Researcher: The target is the bacterial nitrogenase-stabilizing protein NifW: MFDTELELDMEALESAEDFLEYFGIEYDSAVVQVNRLHILQRFHDYLSAGGLPAEEDLRRELYRELLQSAYEDFVKSNALTEKVFNVFKVQKNQIFVPLSSLLIQR

The starting binder is a nanobody: QLQLVESGGGLVQAGGSLRLSCTASGSALYMGWFRQGPGKEREFVAVIFSRSGNTYYVDSVKGRFTISRDNAKNTLYLQMNSLKSEDTAVYYCAAFAPRPIPEYYWGKGTRVTVSS

In silico complex, binder last:
């Protein structure tokens, strides 16, 4: 469904830093270095619920807001207190699901 | 589980105003309004993000509708001014709750009818 320039750009992004920089989000490198996979997993979890707007401009702002929220979840807390990151002990070498598969709406 | 209860719908003449309310039982990353007109798909109307306070609207309602939230009452509002017949729809409150499992929640809807 979402086959726009936005989703194509996002398919090329790999690291948490890539995503944060693409969306123009300022971040503390130390926070990202210890939490990069947790931040990306949190972001993908937020996206997986669906309900994404069809308008690209609105969808871009939603992605930015969700990524900002995912990053901020780790600024003041350690990774062990967040329930979703317990998954990393089960899926240490897990490849993140491509965002294109999460962005397709029914 | 997050519960959403809408109110404020009714019959109003074109050019009139209504204020919709939605009370939430818990916290959400963002909340918004969708609507479904007769014979149409459900469409996005407006959203407000909890952390940033940023709001976004579909073009057809910009300048006429205002979304807002009262955090103390955990209540979302949609102020609808200069109503038109094409605004006739069932309006649904929606919320995205990040925890314990990320999920989108919907209210049962409140009907708005704009008469000429």
């Amino acid at each position: 469904m979402f086959d726009t320039e936005l989703e194509l750009d996002m398919e090329a992004l790999e690291s948490a830093e890539d995503f944060l920089e693409y969306f123009g989000i300022e971040y503390d490198s130390a926070v990202v270095q210890v939490n990069r996979l947790h931040i990306l997993q949190r972001f993908h979890d937020y996206l997986s619920a669906g309900g994404l707007p069809a308008e690209e401009d609105l969808r871009r702002e939603l992605y930015r807001e969700l990524l900002q929220s995912a990053y901020e979840d780790f600024v003041k807390s350690n990774a062990l207190t967040e329930k979703v990151f317990n998954v990393f002990k089960v899926q240490k070498n897990q490849i993140f699901v491509p965002l294109s598969s999460l962005l397709i709406q029914r | 589980q997050l519960q959403l209860v809408e109110s404020g719908g009714g019959l109003v003449q074109a050019g009139g105003s209504l204020r919709l309310s939605c009370t939430a039982s818990g916290s959400a990353l963002y909340m918004g309004w969708f609507r479904q007109g007769p014979g149409k798909e459900r469409e996005f109307v407006a959203v407000i993000f909890s952390r940033s306070g940023n709001t976004y609207y579909v073009d057809s309602v910009k300048g006429r509708f205002t979304i807002s939230r009262d955090n103390a009452k955990n209540t979302l509002y949609l102020q609808m001014n200069s109503l038109k017949s094409e605004d006739t729809a069932v309006y649904y409150c929606a919320a995205f709750a990040p925890r314990p499992i990320p999920e989108y929640y919907w209210g049962k809807g409140t009907r708005v009818t704009v008469s000429s």

Where does it sit?

Modeller: On a mostly helical surface, where target Y46, L58, L62 and L66 offer hydrophobic packing beside acidic E61, E65, E72 and D73. Binder Y30, F44, F49, Y56 and F96 cover the hydrophobic patch, while binder R51 forms salt bridges with E72 and D73. Numbering runs sequentially along each chain, without an antibody scheme. The structures and binding effects, however plausible, are computed rather than measured.

Researcher: What do the binder edits Y30->I, N54->R, R99->E and Y104->N do?

Modeller: They are predicted to weaken binding, so the starting design stays. Originally, Y30 rests on target L62 and L66, Y104 lies against target G50 and G51, N54 hydrogen-bonds to target E65, and R99 pairs with target E82. The mutant cannot be placed reliably, but removing aromatic surface may contribute.

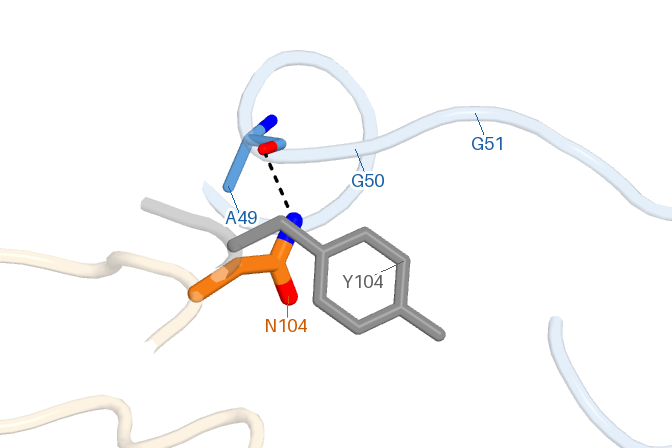
Y104->N beside target A49, G50 and G51, with the old side chain gray, the new one orange and target residues blue. Only one of the repeated predictions is pictured each time, with dashes for its possible hydrogen bonds; the text goes by what most predictions agree on, which may be fewer bonds.

Researcher: How about S52->W with P102->H?

Modeller: This mutant underperforms the start in silico. S52 hydrogen-bonds to target E65, and P102 sits against target D45 and Y46. Bulkier rings might crowd these spots, though the modelled complex is too uncertain to tell.

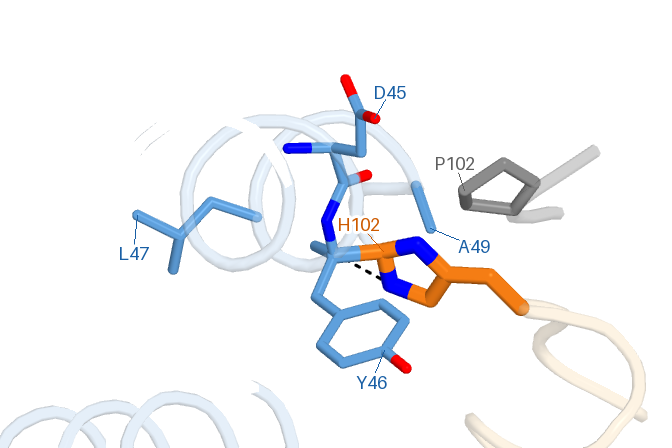
P102->H with target D45, Y46, L47 and A49.

Researcher: And F49->R, S52->G, R99->K and E103->F?

Modeller: A predicted loss against the start, with no dependable placement. Arginine replaces a ring lying on target L62 and E65, and glycine removes the hydroxyl that bonds to E65. Either could matter. Lysine keeps the charge at binder position 99, and E103 only grazes target A49 to begin with.

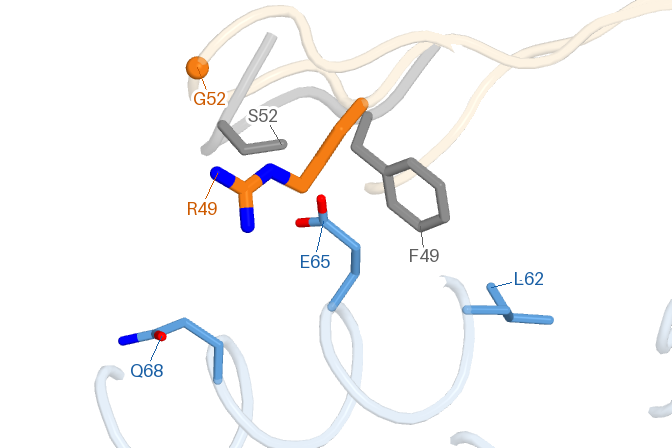
F49->R and S52->G laid onto the earlier design's pose, with target L62, E65 and Q68.

Researcher: What happens with F49->K and R51->S?

Modeller: Binding is predicted to weaken relative to the start. The ring over target L62 goes, and serine cannot reproduce R51's salt bridges to target E72 and D73. That suggests a cost in both packing and charge pairing, although the new contacts are unresolved.

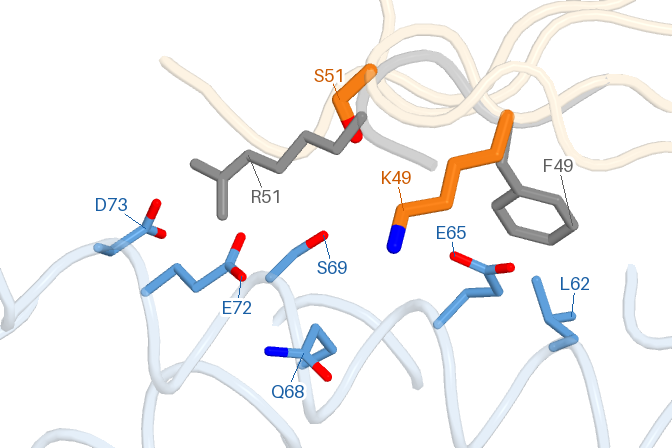
F49->K and R51->S overlaid on the earlier pose, with target L62, E65, E72 and D73.

Researcher: Suppose the edits are F49->Y and F96->Y.

Modeller: The pair underperforms in silico, leaving the start in place. F49 contacts target L62 and E65, while F96 contacts target Y46, A49 and L66. Tyrosine adds a hydroxyl, which is costly to bury without a partner. With no trustworthy structure for the mutant, that explanation remains a guess.

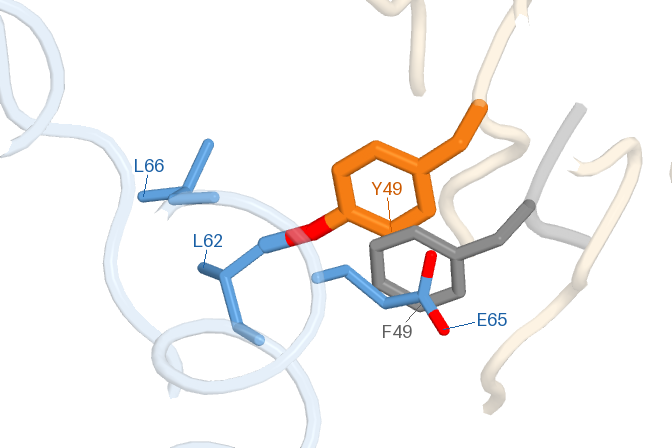
F49->Y with target L62, E65 and L66.

Researcher: What about R99->Y and Y104->L?

Modeller: A large predicted gain makes this the best design so far, and both edits carry forward. R99 has a salt bridge to target E82 but also lies near the positive target R42. Tyrosine gives up that bridge and hydrogen-bonds to R42, plausibly relieving repulsion. L104 only brushes target A49, G50 and G51, where Y104 packs against the glycines, and binder F44 gains contact with target P53. The effects of the edits cannot be separated.

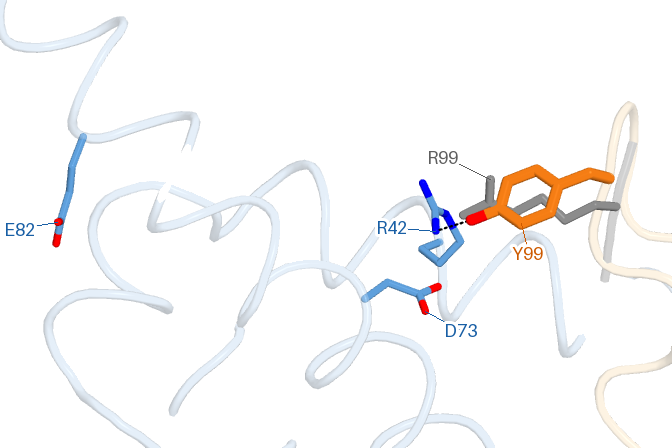
R99->Y with target R42, D73 and E82.

Researcher: From there, what do S52->N and F96->V do?

Modeller: They are predicted to strengthen binding, and both are kept. N52 hydrogen-bonds to target E61 as well as E65, the serine's partner. V96 still touches target A49 but no longer reaches Y46. Elsewhere, binder N54 gains a bond to E61, and binder R51 trades its salt bridge with target E72 for one with E65. The richer polar network may outweigh the lost packing.

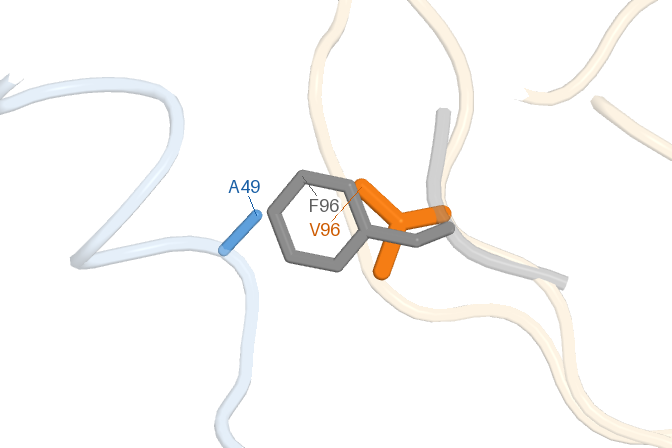
F96->V beside target A49, with the old binder laid onto the new pose.

Researcher: How does the mutant with L29->V, F49->N, N54->H and P98->I fare?

Modeller: It underperforms the best design so far by a wide margin in silico, and its position on the target is uncertain. L29 covers target Y46, L66 and S69, and F49 spans target L58, E61, L62 and E65, so shrinking both probably strips away packing. N54's bond to E61 is also at risk, whereas P98 only skims Y46.

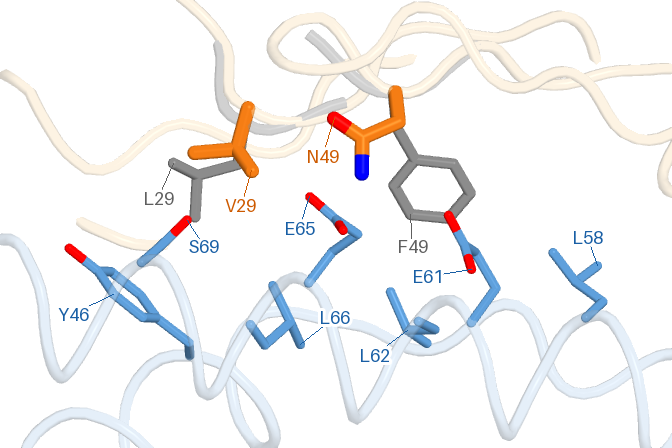
F49->N and L29->V superimposed on the earlier pose, with target Y46, L58, L62 and L66.

Researcher: And Y30->F, N52->S, Y99->P and E103->K?

Modeller: A large predicted loss, so none is retained. Without its hydroxyl, F30 loses the hydrogen bond to the target G50 backbone, and it keeps target L66 while leaving L52 and L62. S52 bonds to target E65 but not E61. P99 still touches target R42 but loses Y46, and K103 lacks even the glutamate's faint contact with target A49. The binder shifts, perhaps because those hydrogen bonds help fix its position.

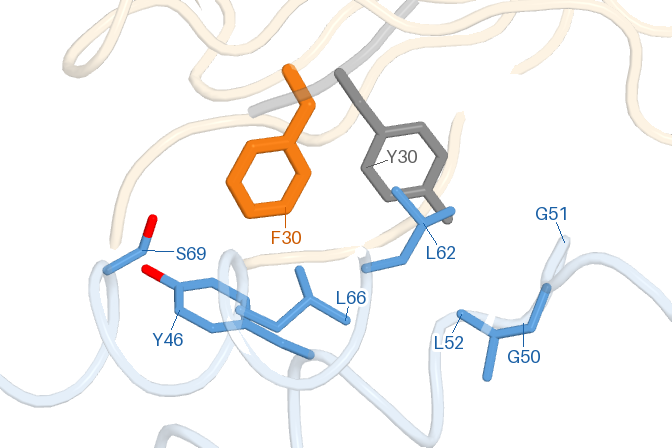
Y30->F with target G50, L52, L62 and L66.

Researcher: What comes of M31->S with Y99->H?

Modeller: They are predicted to weaken binding and are dropped. Neither residue at binder position 31 contacts the target steadily. H99 preserves the tyrosine's contacts with target R42 and Y46 and adds a hydrogen bond to R42, so local contacts don't explain the result. The cause may be indirect, since binder F49 loses target L58 and binder N52 loses target E61.

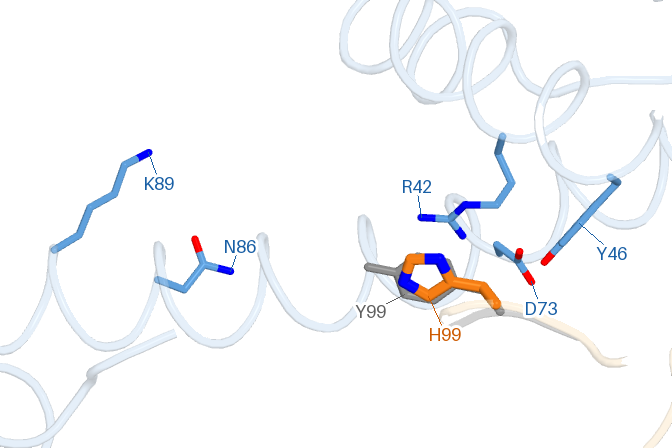
Y99->H with target R42, Y46 and D73.

Researcher: Consider L29->N, F49->I, V96->F and I101->E.

Modeller: This mutant outperforms the best design so far in silico and replaces it. N29 exchanges leucine's packing for hydrogen bonds to target E65 and S69. I49 keeps target E61 and E65 but gives up L58 and L62. The restored F96 extends beyond target A49 to Y46, G50 and L66, while E101 has no stable partner. Binder R51 also regains its salt bridge to target E72. Broader packing at 96 and the new polar contacts may together compensate for what is lost.

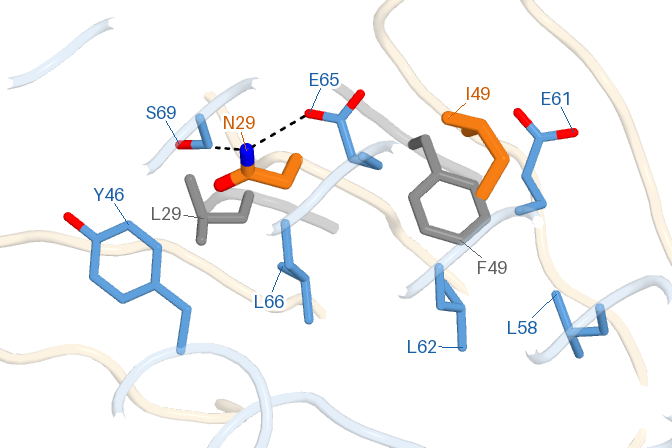
F49->I and L29->N with target E61, L62, E65 and S69.

Researcher: What about R51->H, N52->R, Y56->R and P98->V?

Modeller: Predicted binding weakens sharply, with no credible placement, and the edits are discarded. Histidine, shorter and mostly neutral, is unlikely to sustain R51's salt bridges to target E65 and E72. N52 and Y56 hydrogen-bond to target E61, Y56 also rests on target D57 and L58, and P98 meets target Y46. Adding arginines near an acidic surface apparently cannot make up for disturbing these contacts.

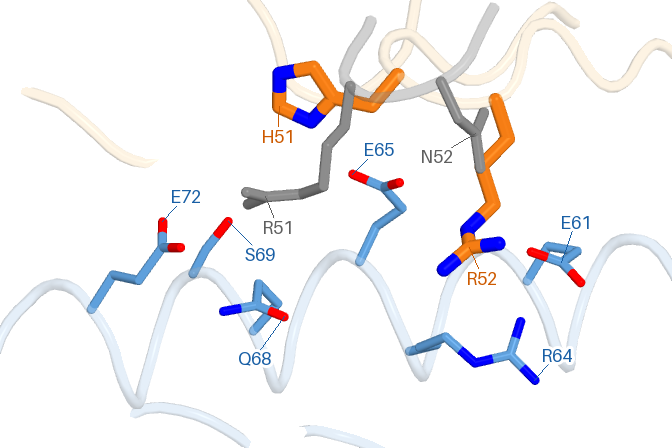
R51->H and N52->R with target E61, R64, E65 and E72.

Researcher: How do N29->D and F96->V compare?

Modeller: They bring a large predicted loss and are not kept. D29 leaves target E65 and S69 to bond with Y46, possibly repelled by E65. V96 retains only target A49. The binder moves, and its Y30 comes off target G50, L52 and L62. Valine at 96 is also part of an earlier predicted gain, so the trouble may lie in the aspartate or the combination.

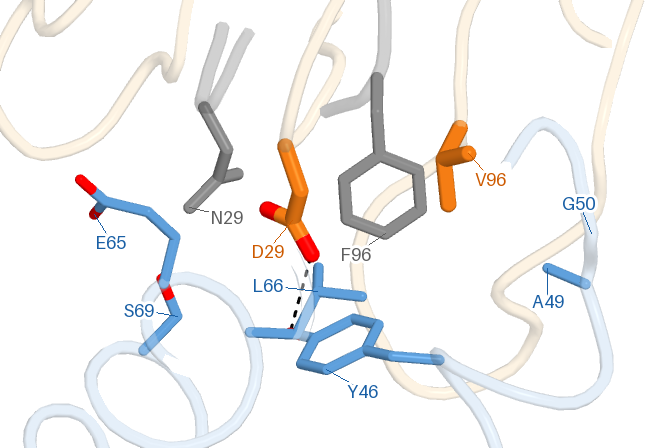
F96->V and N29->D with target Y46, A49, E65 and S69.

Researcher: And Y30->F with F96->L?

Modeller: The mutant underperforms in silico, so Y30 and F96 stay. F30 loses the bond to the target G50 backbone and moves from target L52 and L62 to L66. L96 holds only target Y46. The binder shifts, and its N29 loses the bonds to target E65 and S69. Both mutants containing F30 shift, which suggests an anchoring role for the hydroxyl without isolating it.

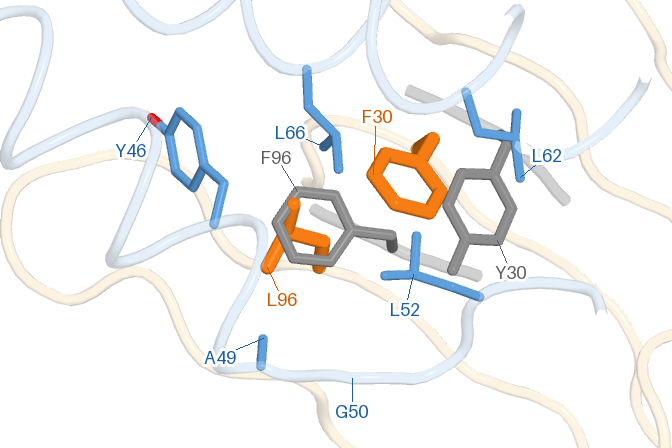
F96->L and Y30->F with target Y46, G50, L52 and L66.

Researcher: What do R51->D and P98->V give?

Modeller: A large predicted loss, and neither carries forward. Aspartate puts a negative charge where arginine pairs with target E65 and E72, making repulsion a likely cause. However, the mutant's geometry is unclear, and replacing P98 against target Y46 could also contribute.

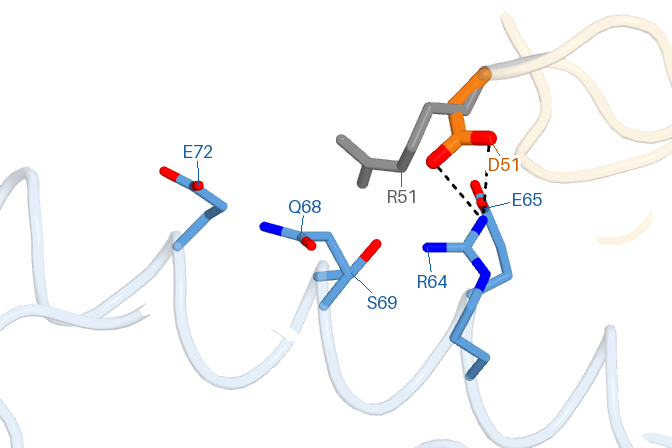
R51->D with target E65, Q68 and E72.

Researcher: How about N29->L and Y99->H?

Modeller: Predicted binding is essentially unchanged, so the best design so far stands. L29 rests on target S69, giving up the asparagine's hydrogen bonds to E65 and S69. H99 keeps the bond that Y99 now makes to target D73 and adds one to target Y46. The edits may offset each other, or each may matter little.

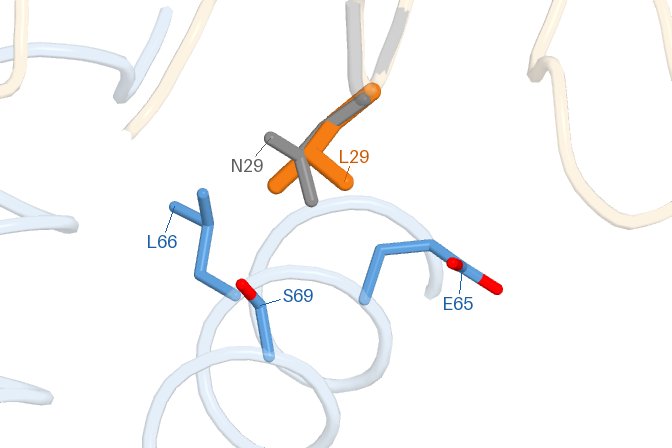
N29->L with target E65, L66 and S69.

Researcher: And Y30->T, R51->Y, Y56->I and P102->V?

Modeller: Together they are predicted to weaken binding greatly. They remove Y30's ring from target G50, L52 and L62, R51's charge from target E65 and E72, Y56's ring from target D57, L58 and E61, and the proline from target Y46. No reliable arrangement emerges, probably because so much of the interface changes at once.

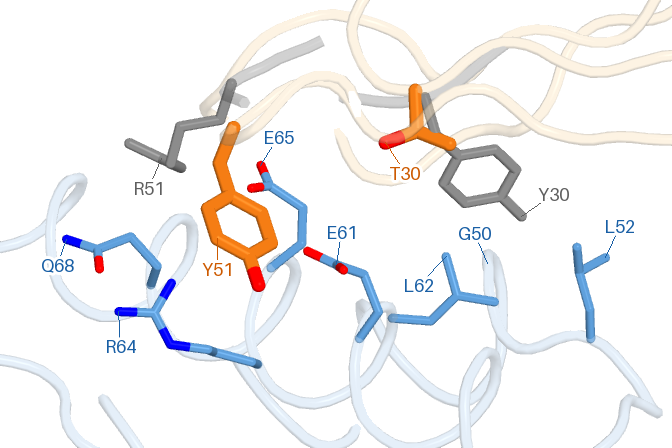
R51->Y and Y30->T laid onto the earlier pose, with target G50, L52, L62 and E65.

Researcher: Which design is best overall?

Modeller: The one carrying L29->N, F49->I, S52->N, R99->Y, I101->E and Y104->L, with F96 restored: QLQLVESGGGLVQAGGSLRLSCTASGSANYMGWFRQGPGKEREFVAVIISRNGNTYYVDSVKGRFTISRDNAKNTLYLQMNSLKSEDTAVYYCAAFAPYPEPELYWGKGTRVTVSS

It far outperforms the start in silico, and its interface is modelled with confidence.

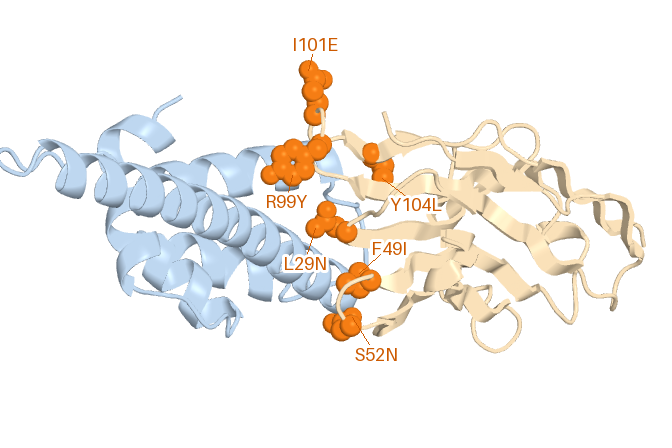
The whole final complex, with the target pale blue, the binder pale orange and side chains that differ from the start as orange spheres.

Researcher: So what does this target want from a binder?

Modeller: The predictions favor aromatic packing bordered by partners for the acidic residues, though grouped edits make each preference an inference. Binder Y30 supplies a ring for target L52 and L62 and a hydroxyl for the target G50 backbone. Binder F96, P98 and P102 gather around target Y46, while binder F44 and Y56 cover target L58.

Along the acidic stretch, they favor arginine at binder position 51 for target E65 and E72, with neutral hydrogen-bonding side chains at 52 and 54 for target E61. Binder position 49 suits a hydrophobic residue such as isoleucine or phenylalanine, 29 accommodates asparagine or leucine, and 99 suits an uncharged polar ring such as tyrosine.

They argue against negative charge at binder positions 29 or 51, charged or polar replacements at 49, positive charge close to target R42, and giving up binder Y30, R51 or Y56.